# Mutational analysis of a nanobody designed against a PadR family regulator

The target was a PadR family transcriptional regulator from Sulfobacillus, or possibly one domain of it.

Target sequence: MPNLKRYQTGKHLEAFVLLLLYQEPDHGGHLLSRLSAMLPKEWTVDSGRIYRLLRELEEDSCLTSSWVTEDNGAPTRQYQITPEGKARLDAWAQEMEVKQASLATFLTKYHEITALSSGHDAATVQAHREQS

Starting nanobody, numbered sequentially along the chain: QVQLQESGGGLVQAGGSLRLSCAASGSIFSIELMGWYRQAPGKQRELVAAIADDGTIFYANSVKGRFTISRDNAANTVYLQMNSLKPEDTAVYYCNVLARTDSGYPRNYWGQGTQVTVSS

This is the structural model for those sequences.
Amino acid sequence: MPNLKRYQTGKHLEAFVLLLLYQEPDHGGHLLSRLSAMLPKEWTVDSGRIYRLLRELEEDSCLTSSWVTEDNGAPTRQYQITPEGKARLDAWAQEMEVKQASLATFLTKYHEITALSSGHDAATVQAHREQS
Amino acid sequence: QVQLQESGGGLVQAGGSLRLSCAASGSIFSIELMGWYRQAPGKQRELVAAIADDGTIFYANSVKGRFTISRDNAANTVYLQMNSLKPEDTAVYYCNVLARTDSGYPRNYWGQGTQVTVSS
Repeated sequence: MPNLKRYQTGKHLEAFVLLLLYQEPDHGGHLLSRLSAMLPKEWTVDSGRIYRLLRELEEDSCLTSSWVTEDNGAPTRQYQITPEGKARLDAWAQEMEVKQASLATFLTKYHEITALSSGHDAATVQAHREQS
Repeated sequence: QVQLQESGGGLVQAGGSLRLSCAASGSIFSIELMGWYRQAPGKQRELVAAIADDGTIFYANSVKGRFTISRDNAANTVYLQMNSLKPEDTAVYYCNVLARTDSGYPRNYWGQGTQVTVSS
């Protein structure tokens, strides 16, 4: 039974994380909120996966982090995208463009076929009835 | 699951010293930040000192030069050496540890608190 909440978003999450950190440096909690606001409501954003992804991206040198504090605030780990991370973000954007074109082709063909099948069925039934 | 064991509080005269310790135990993948907060009656809990996994140290301005934070990573223990204590340092001191039990989401753990009372 298909379940949209179980759509595997892991591959896409890296792209969005890099994109948001390119926009501005951030800490994990606020980044999680920004991701949740950006993604479809049907998709649950797993906090454990996001923090694991941040750790992996830092291990891959796509991010760096440092500890900062604001007045009266607890220290937080702030992440910043690196030039290597930006290169990976650009590669994701290129891959997303190819995927977008493929999905657009599929949906165009789906709508053409299903609209044609509905019209074909009606026209075929009418033509058959008229000949008979 | 992470448990914190605090020790070292008590009553001391102004000008005296105390050393607080807090040991973290349990299922620990990593500890990102350890520190101490304090709360005096009628006041908000405030950061006293924190020490991060990369060695970064934070102190409240009111304790700089008098308090020293350190950590023993092998023992998962944080220490706060409090010298030249003042009556204004009187508060309940809470250990705080930001730790992961797996490679995922880090969580904050808090001690039960220990009373430090500085008499004039």

All structures and effects on binding described here were predicted rather than measured, and are best read as informed estimates.

## 1. Arg100Trp

Checked in silico, Arg100Trp looked like an improvement on the starting binder. The CDR3 arginine had only grazed Tyr51 and Arg55 on a target helix, whereas tryptophan packed against both, and binder Tyr105 gained contact with target Gly48. The indole probably offered a broad surface without placing positive charge beside Arg55. This variant became the parent sequence, the best design so far.

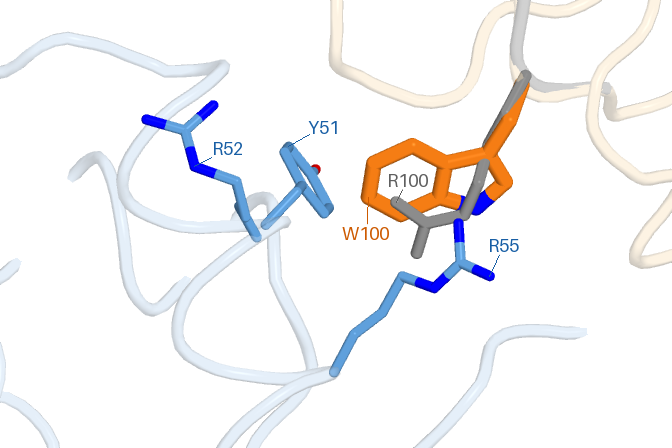
Arg100Trp, with the old side chain in gray, the new one in orange and target Tyr51, Arg52 and Arg55 in blue. Each close-up shows one of several predicted models, with close polar atoms joined by dashes; a bond that most other predictions lack is treated as absent in the text.

## 2. Phe58Leu

The affinity of Phe58Leu was estimated to be far below that of the parent sequence. In CDR2, phenylalanine had spanned target Trp67, Val68, Thr69 and Pro75. Leucine reached only Pro75, and binder Asp53 lost its hydrogen bond to Trp67. A smaller, branched side chain apparently could not replace the flat ring.

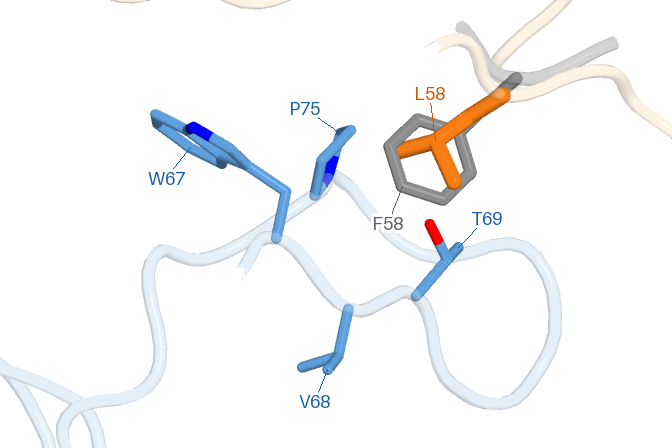
Phe58Leu with target Trp67, Val68, Thr69 and Pro75.

## 3. Leu33Phe

Relative to the parent sequence, Leu33Phe was predicted to bind worse. The CDR1 leucine had bridged target Trp67 and Pro75, but phenylalanine met only Trp67, which also lost contact with binder Leu98. Added hydrophobic bulk did not seem to compensate for the broken bridge.

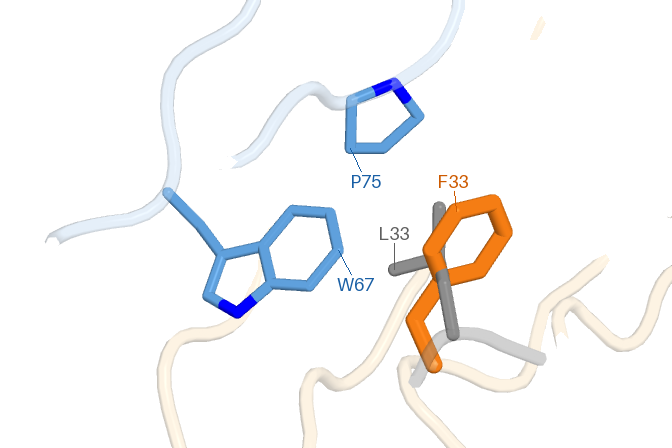
Leu33Phe with target Trp67 and Pro75.

## 4. Tyr105Pro

Computationally, the binder carrying Tyr105Pro bound better than the parent sequence. Proline kept the tyrosine's contacts with target Gly48 and Tyr51 and added Ser47, while binder Ser103 gained a backbone hydrogen bond to target Arg52. The compact, rigid ring may have settled CDR3 against the helix. This variant, which retained Trp100, became the new parent sequence.

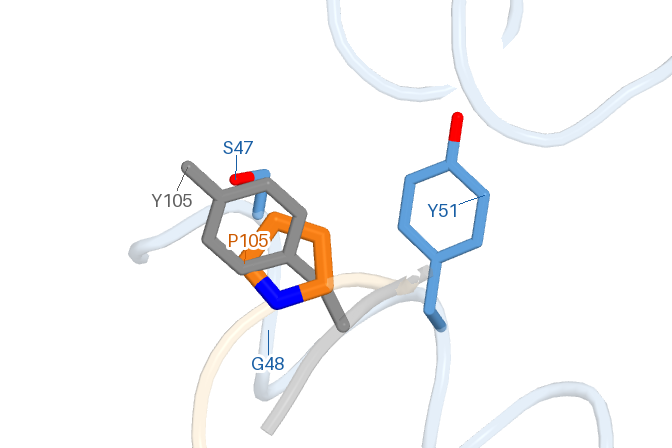
Tyr105Pro with target Ser47, Gly48 and Tyr51.

## 5. Glu32Leu

The prediction placed Glu32Leu far below the parent sequence. Leucine preserved this CDR1 position's packing against target Trp67 but could not form the glutamate's salt bridge with target Arg77. The charge pair therefore seemed to be a major contribution.

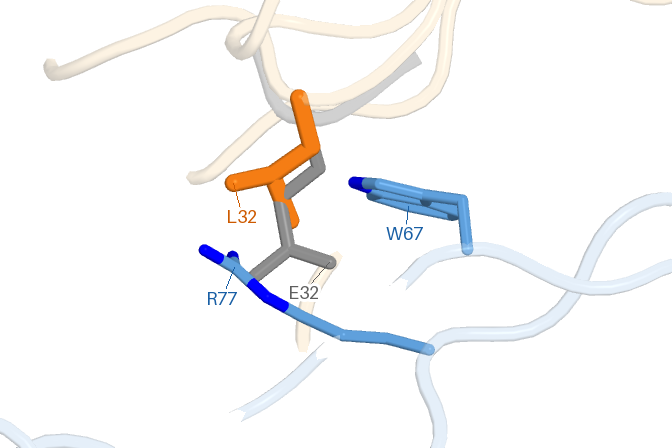
Glu32Leu with target Trp67 and Arg77.

## 6. Thr56Ser

For Thr56Ser, predicted affinity was similar to that of the parent sequence, which was retained. The CDR2 threonine had rested against target Trp67, whereas serine hardly reached it, and binder Leu98 also lost contact with that ring. Neither contact appeared essential.

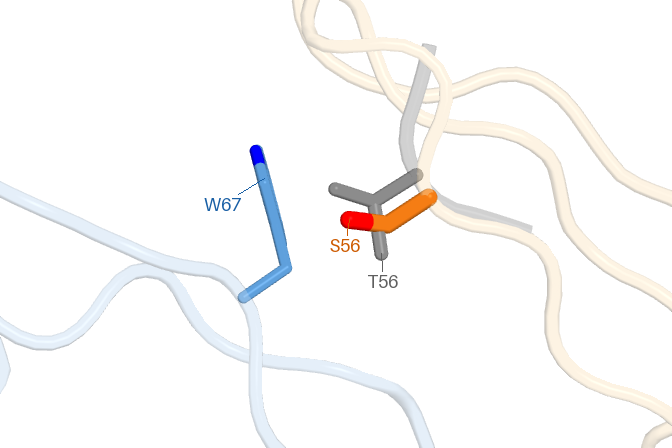
Thr56Ser with target Trp67.

## 7. Leu33Asn

In silico, Leu33Asn looked like a severe setback. The variant could not be placed reliably on the target, so its contacts were unknown. Asparagine is close to leucine in size, and its polar amide plausibly suited the nonpolar surfaces of target Trp67 and Pro75 poorly.

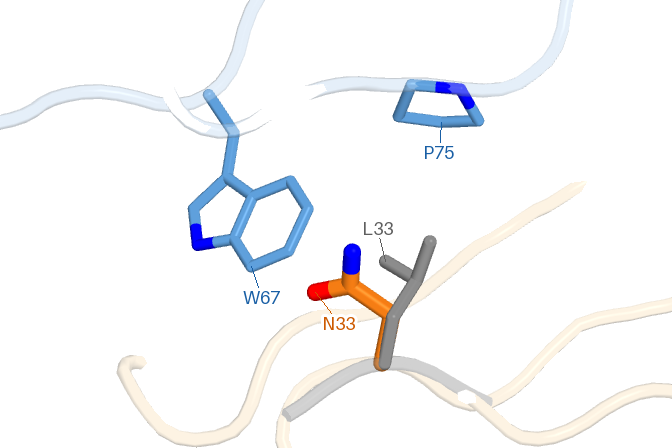
Leu33Asn, laid onto the pose of the parent sequence, with target Trp67 and Pro75.

## 8. Leu33Tyr

The affinity of Leu33Tyr was estimated to be close to that of the parent sequence, and the mutation was not adopted. Unlike phenylalanine, tyrosine kept contact with both target Trp67 and Pro75, which may have offset losses elsewhere: binder Leu47, Leu98 and Trp100 parted from target Pro75, Trp67 and Arg55, respectively. The contacts did not reveal why the two rings sat differently.

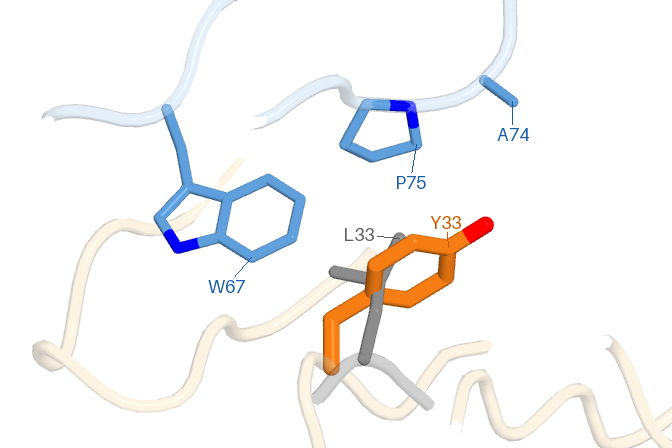
Leu33Tyr with target Trp67, Ala74 and Pro75.

## 9. Leu33Ala

Compared with the parent sequence, Leu33Ala was expected to bind much worse. Alanine still touched target Trp67 but fell short of Pro75, and binder Trp100 lost contact with target Arg55. Position 33 seemed to need a largely nonpolar side chain that could reach both Trp67 and Pro75.

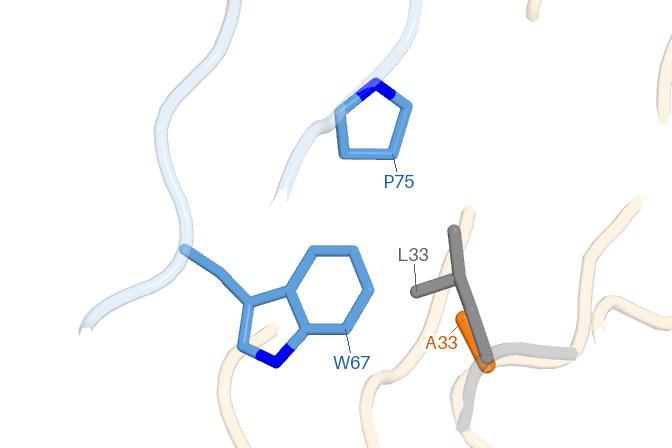
Leu33Ala with target Trp67 and Pro75.

## 10. Asp53Ser

Computationally, the Asp53Ser binder compared unfavorably with the parent sequence. The CDR2 aspartate had formed a hydrogen bond to target Trp67 and a salt bridge with target Arg77. Serine only brushed Arg77, suggesting that a short, neutral hydroxyl could not stand in for the carboxylate.

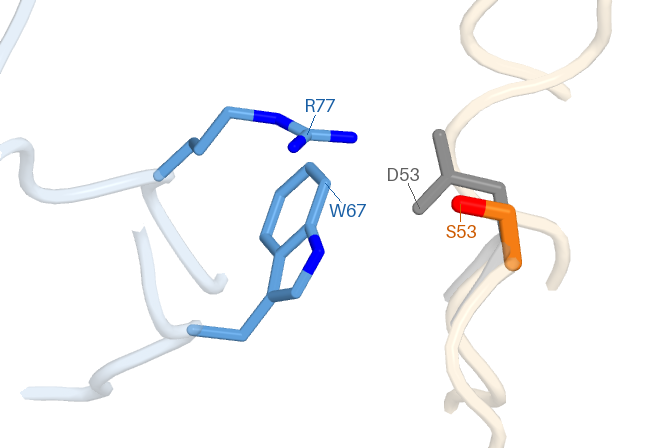
Asp53Ser with target Trp67 and Arg77.

## 11. Thr56Phe

Modelling placed Thr56Phe below the parent sequence. Phenylalanine kept the contact with target Trp67 and added Pro75, but binder Asp53 lost its hydrogen bond to Trp67, and binder Phe58 left Trp67 and Val68. The new ring probably gained its surface at the expense of more valuable neighbors.

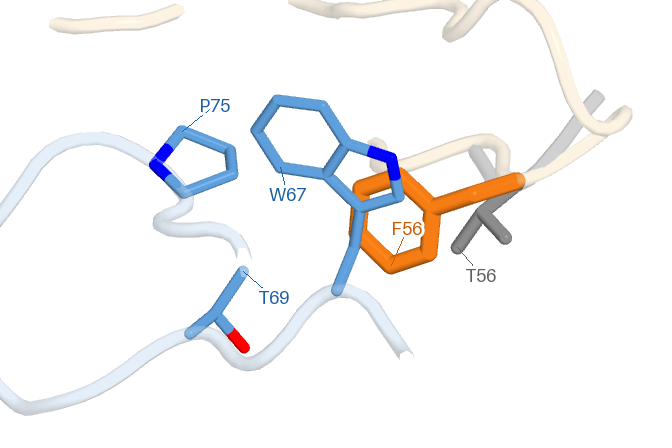
Thr56Phe with target Trp67, Thr69 and Pro75.

## 12. Thr56Ile

For Thr56Ile, predicted affinity was far lower than that of the parent sequence. Isoleucine gave up the threonine's contact with target Trp67 and held no other consistently. That loss did not explain the drop, since serine had been tolerated with little contact. The three substitutions suggested a preference for a small, polar residue.

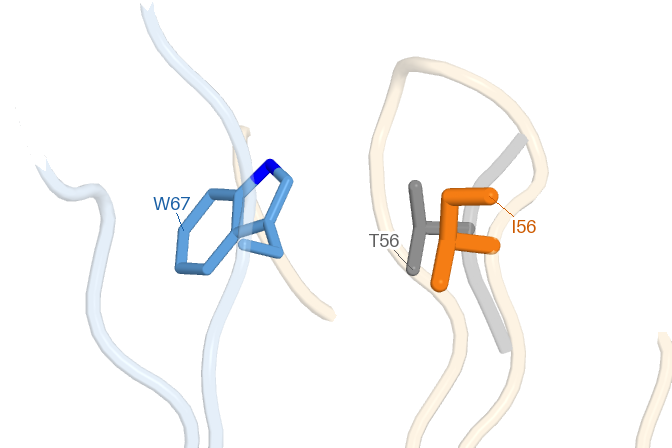
Thr56Ile with target Trp67.

## 13. Asp53Gln

Examined in silico, Asp53Gln appeared to weaken binding. Glutamine made no persistent contact, forfeiting both the hydrogen bond to target Trp67 and the salt bridge with Arg77. As with serine, polarity without negative charge seemed insufficient.

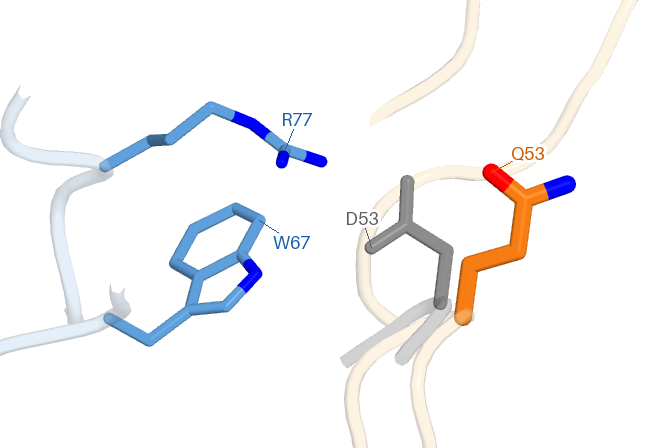
Asp53Gln with target Trp67 and Arg77.

## 14. Ser103Ile

The estimated affinity of Ser103Ile was about that of the parent sequence, so serine was kept. Both residues formed the same hydrogen bond from CDR3 to target Arg52. Because this was a backbone interaction, the side chain probably mattered little.

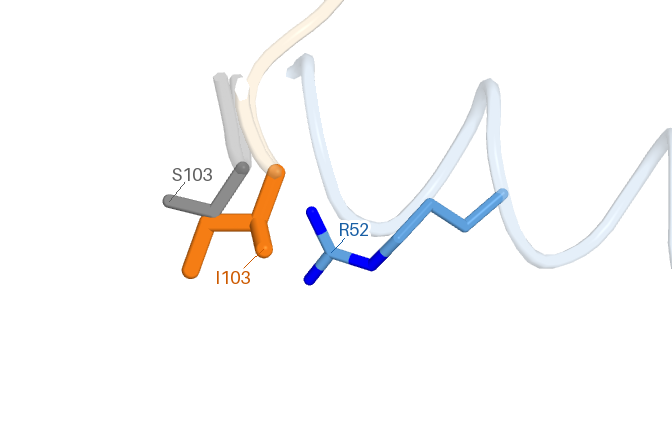
Ser103Ile with target Arg52.

## 15. Asp54Met

Relative to the parent sequence, Asp54Met was predicted to bind less well. The CDR2 aspartate had lain at the edge of target Trp67, whereas methionine packed against both Trp67 and Ser65. These added contacts did not account for the decline, although removing negative charge near target Arg77 may have contributed.

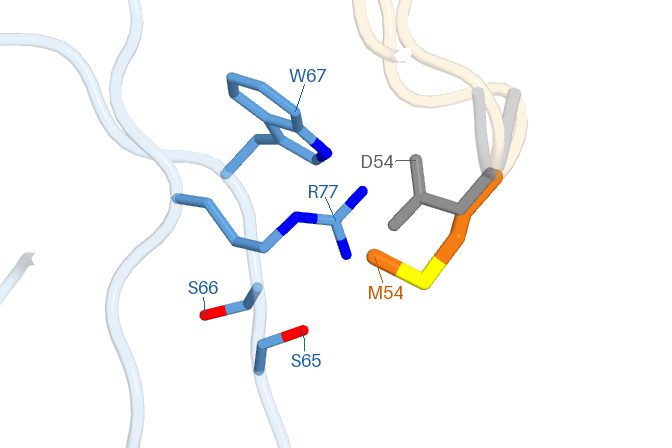
Asp54Met with target Ser65, Ser66, Trp67 and Arg77.

## 16. Glu32Asp

Computationally, the Glu32Asp binder bound comparably to the parent sequence and did not replace it. Aspartate preserved both the packing against target Trp67 and the salt bridge with Arg77. Read alongside Glu32Leu, this suggested that charge mattered more here than length.

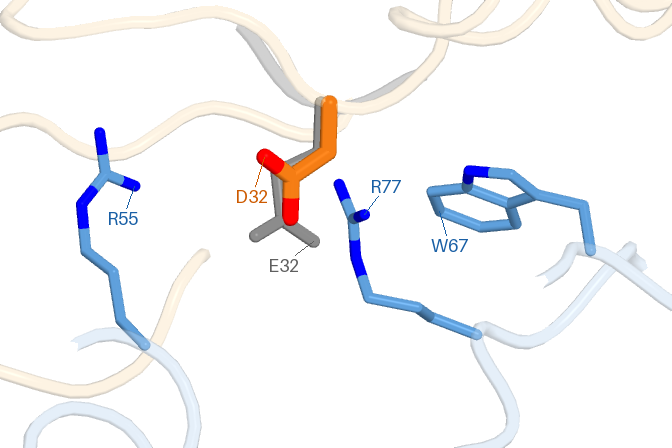
Glu32Asp with target Arg55, Trp67 and Arg77.

## 17. Phe58Tyr

The prediction put Phe58Tyr far below the parent sequence. Tyrosine kept target Thr69 and Pro75 but left Trp67 and Val68, instead packing against target Asp71 and hydrogen bonding to its backbone. Binder Leu47 moved from target Pro75 to Ala74, and binder Leu98 lost Trp67. The hydroxyl may have drawn the ring toward the target loop, at the cost of the strand contacts that leucine had also lacked.

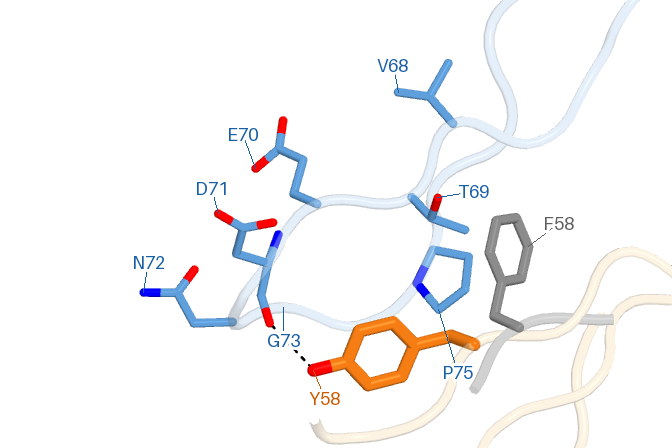
Phe58Tyr with the target segment from Val68 to Gly73, and Pro75.

## The resulting design and the preferences of the target

The best design carried Arg100Trp/Tyr105Pro and was predicted to bind far better than the starting nanobody, with moderate confidence in the modelled interface.

Final sequence: QVQLQESGGGLVQAGGSLRLSCAASGSIFSIELMGWYRQAPGKQRELVAAIADDGTIFYANSVKGRFTISRDNAANTVYLQMNSLKPEDTAVYYCNVLAWTDSGPPRNYWGQGTQVTVSS

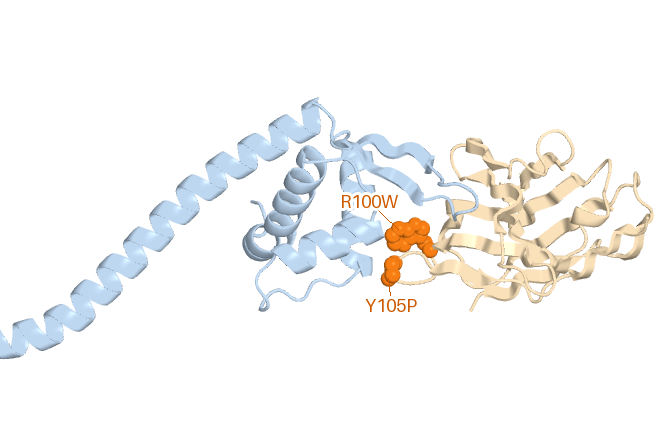
The final complex, with the target in pale blue, the binder in pale orange and the two mutated side chains as orange spheres.

The predictions favored a binder that engaged two target surfaces. On the helix from Ser47 to Arg55, they preferred binder Trp100, whose broad ring met target Tyr51, Arg52 and Arg55 in the final model, and a compact proline at 105, with Pro106 also resting on Tyr51. Binder position 103 hydrogen bonded through its backbone and accepted serine or isoleucine.

Around target Trp67, Pro75 and Arg77, no mutation tested improved predicted binding. The models favored phenylalanine at binder position 58, leucine or tyrosine bridging Trp67 and Pro75 at 33, and a small, polar residue at 56. Target Arg77 was best met by either acidic residue at 32 and by aspartate at 53. The changes to avoid, on these predictions, were removing the negative charge at 32, 53 or 54, placing alanine, asparagine or phenylalanine at 33, putting a larger hydrophobic residue at 56, and moving the side chain at 58 off Trp67 and Val68, even in exchange for new contacts.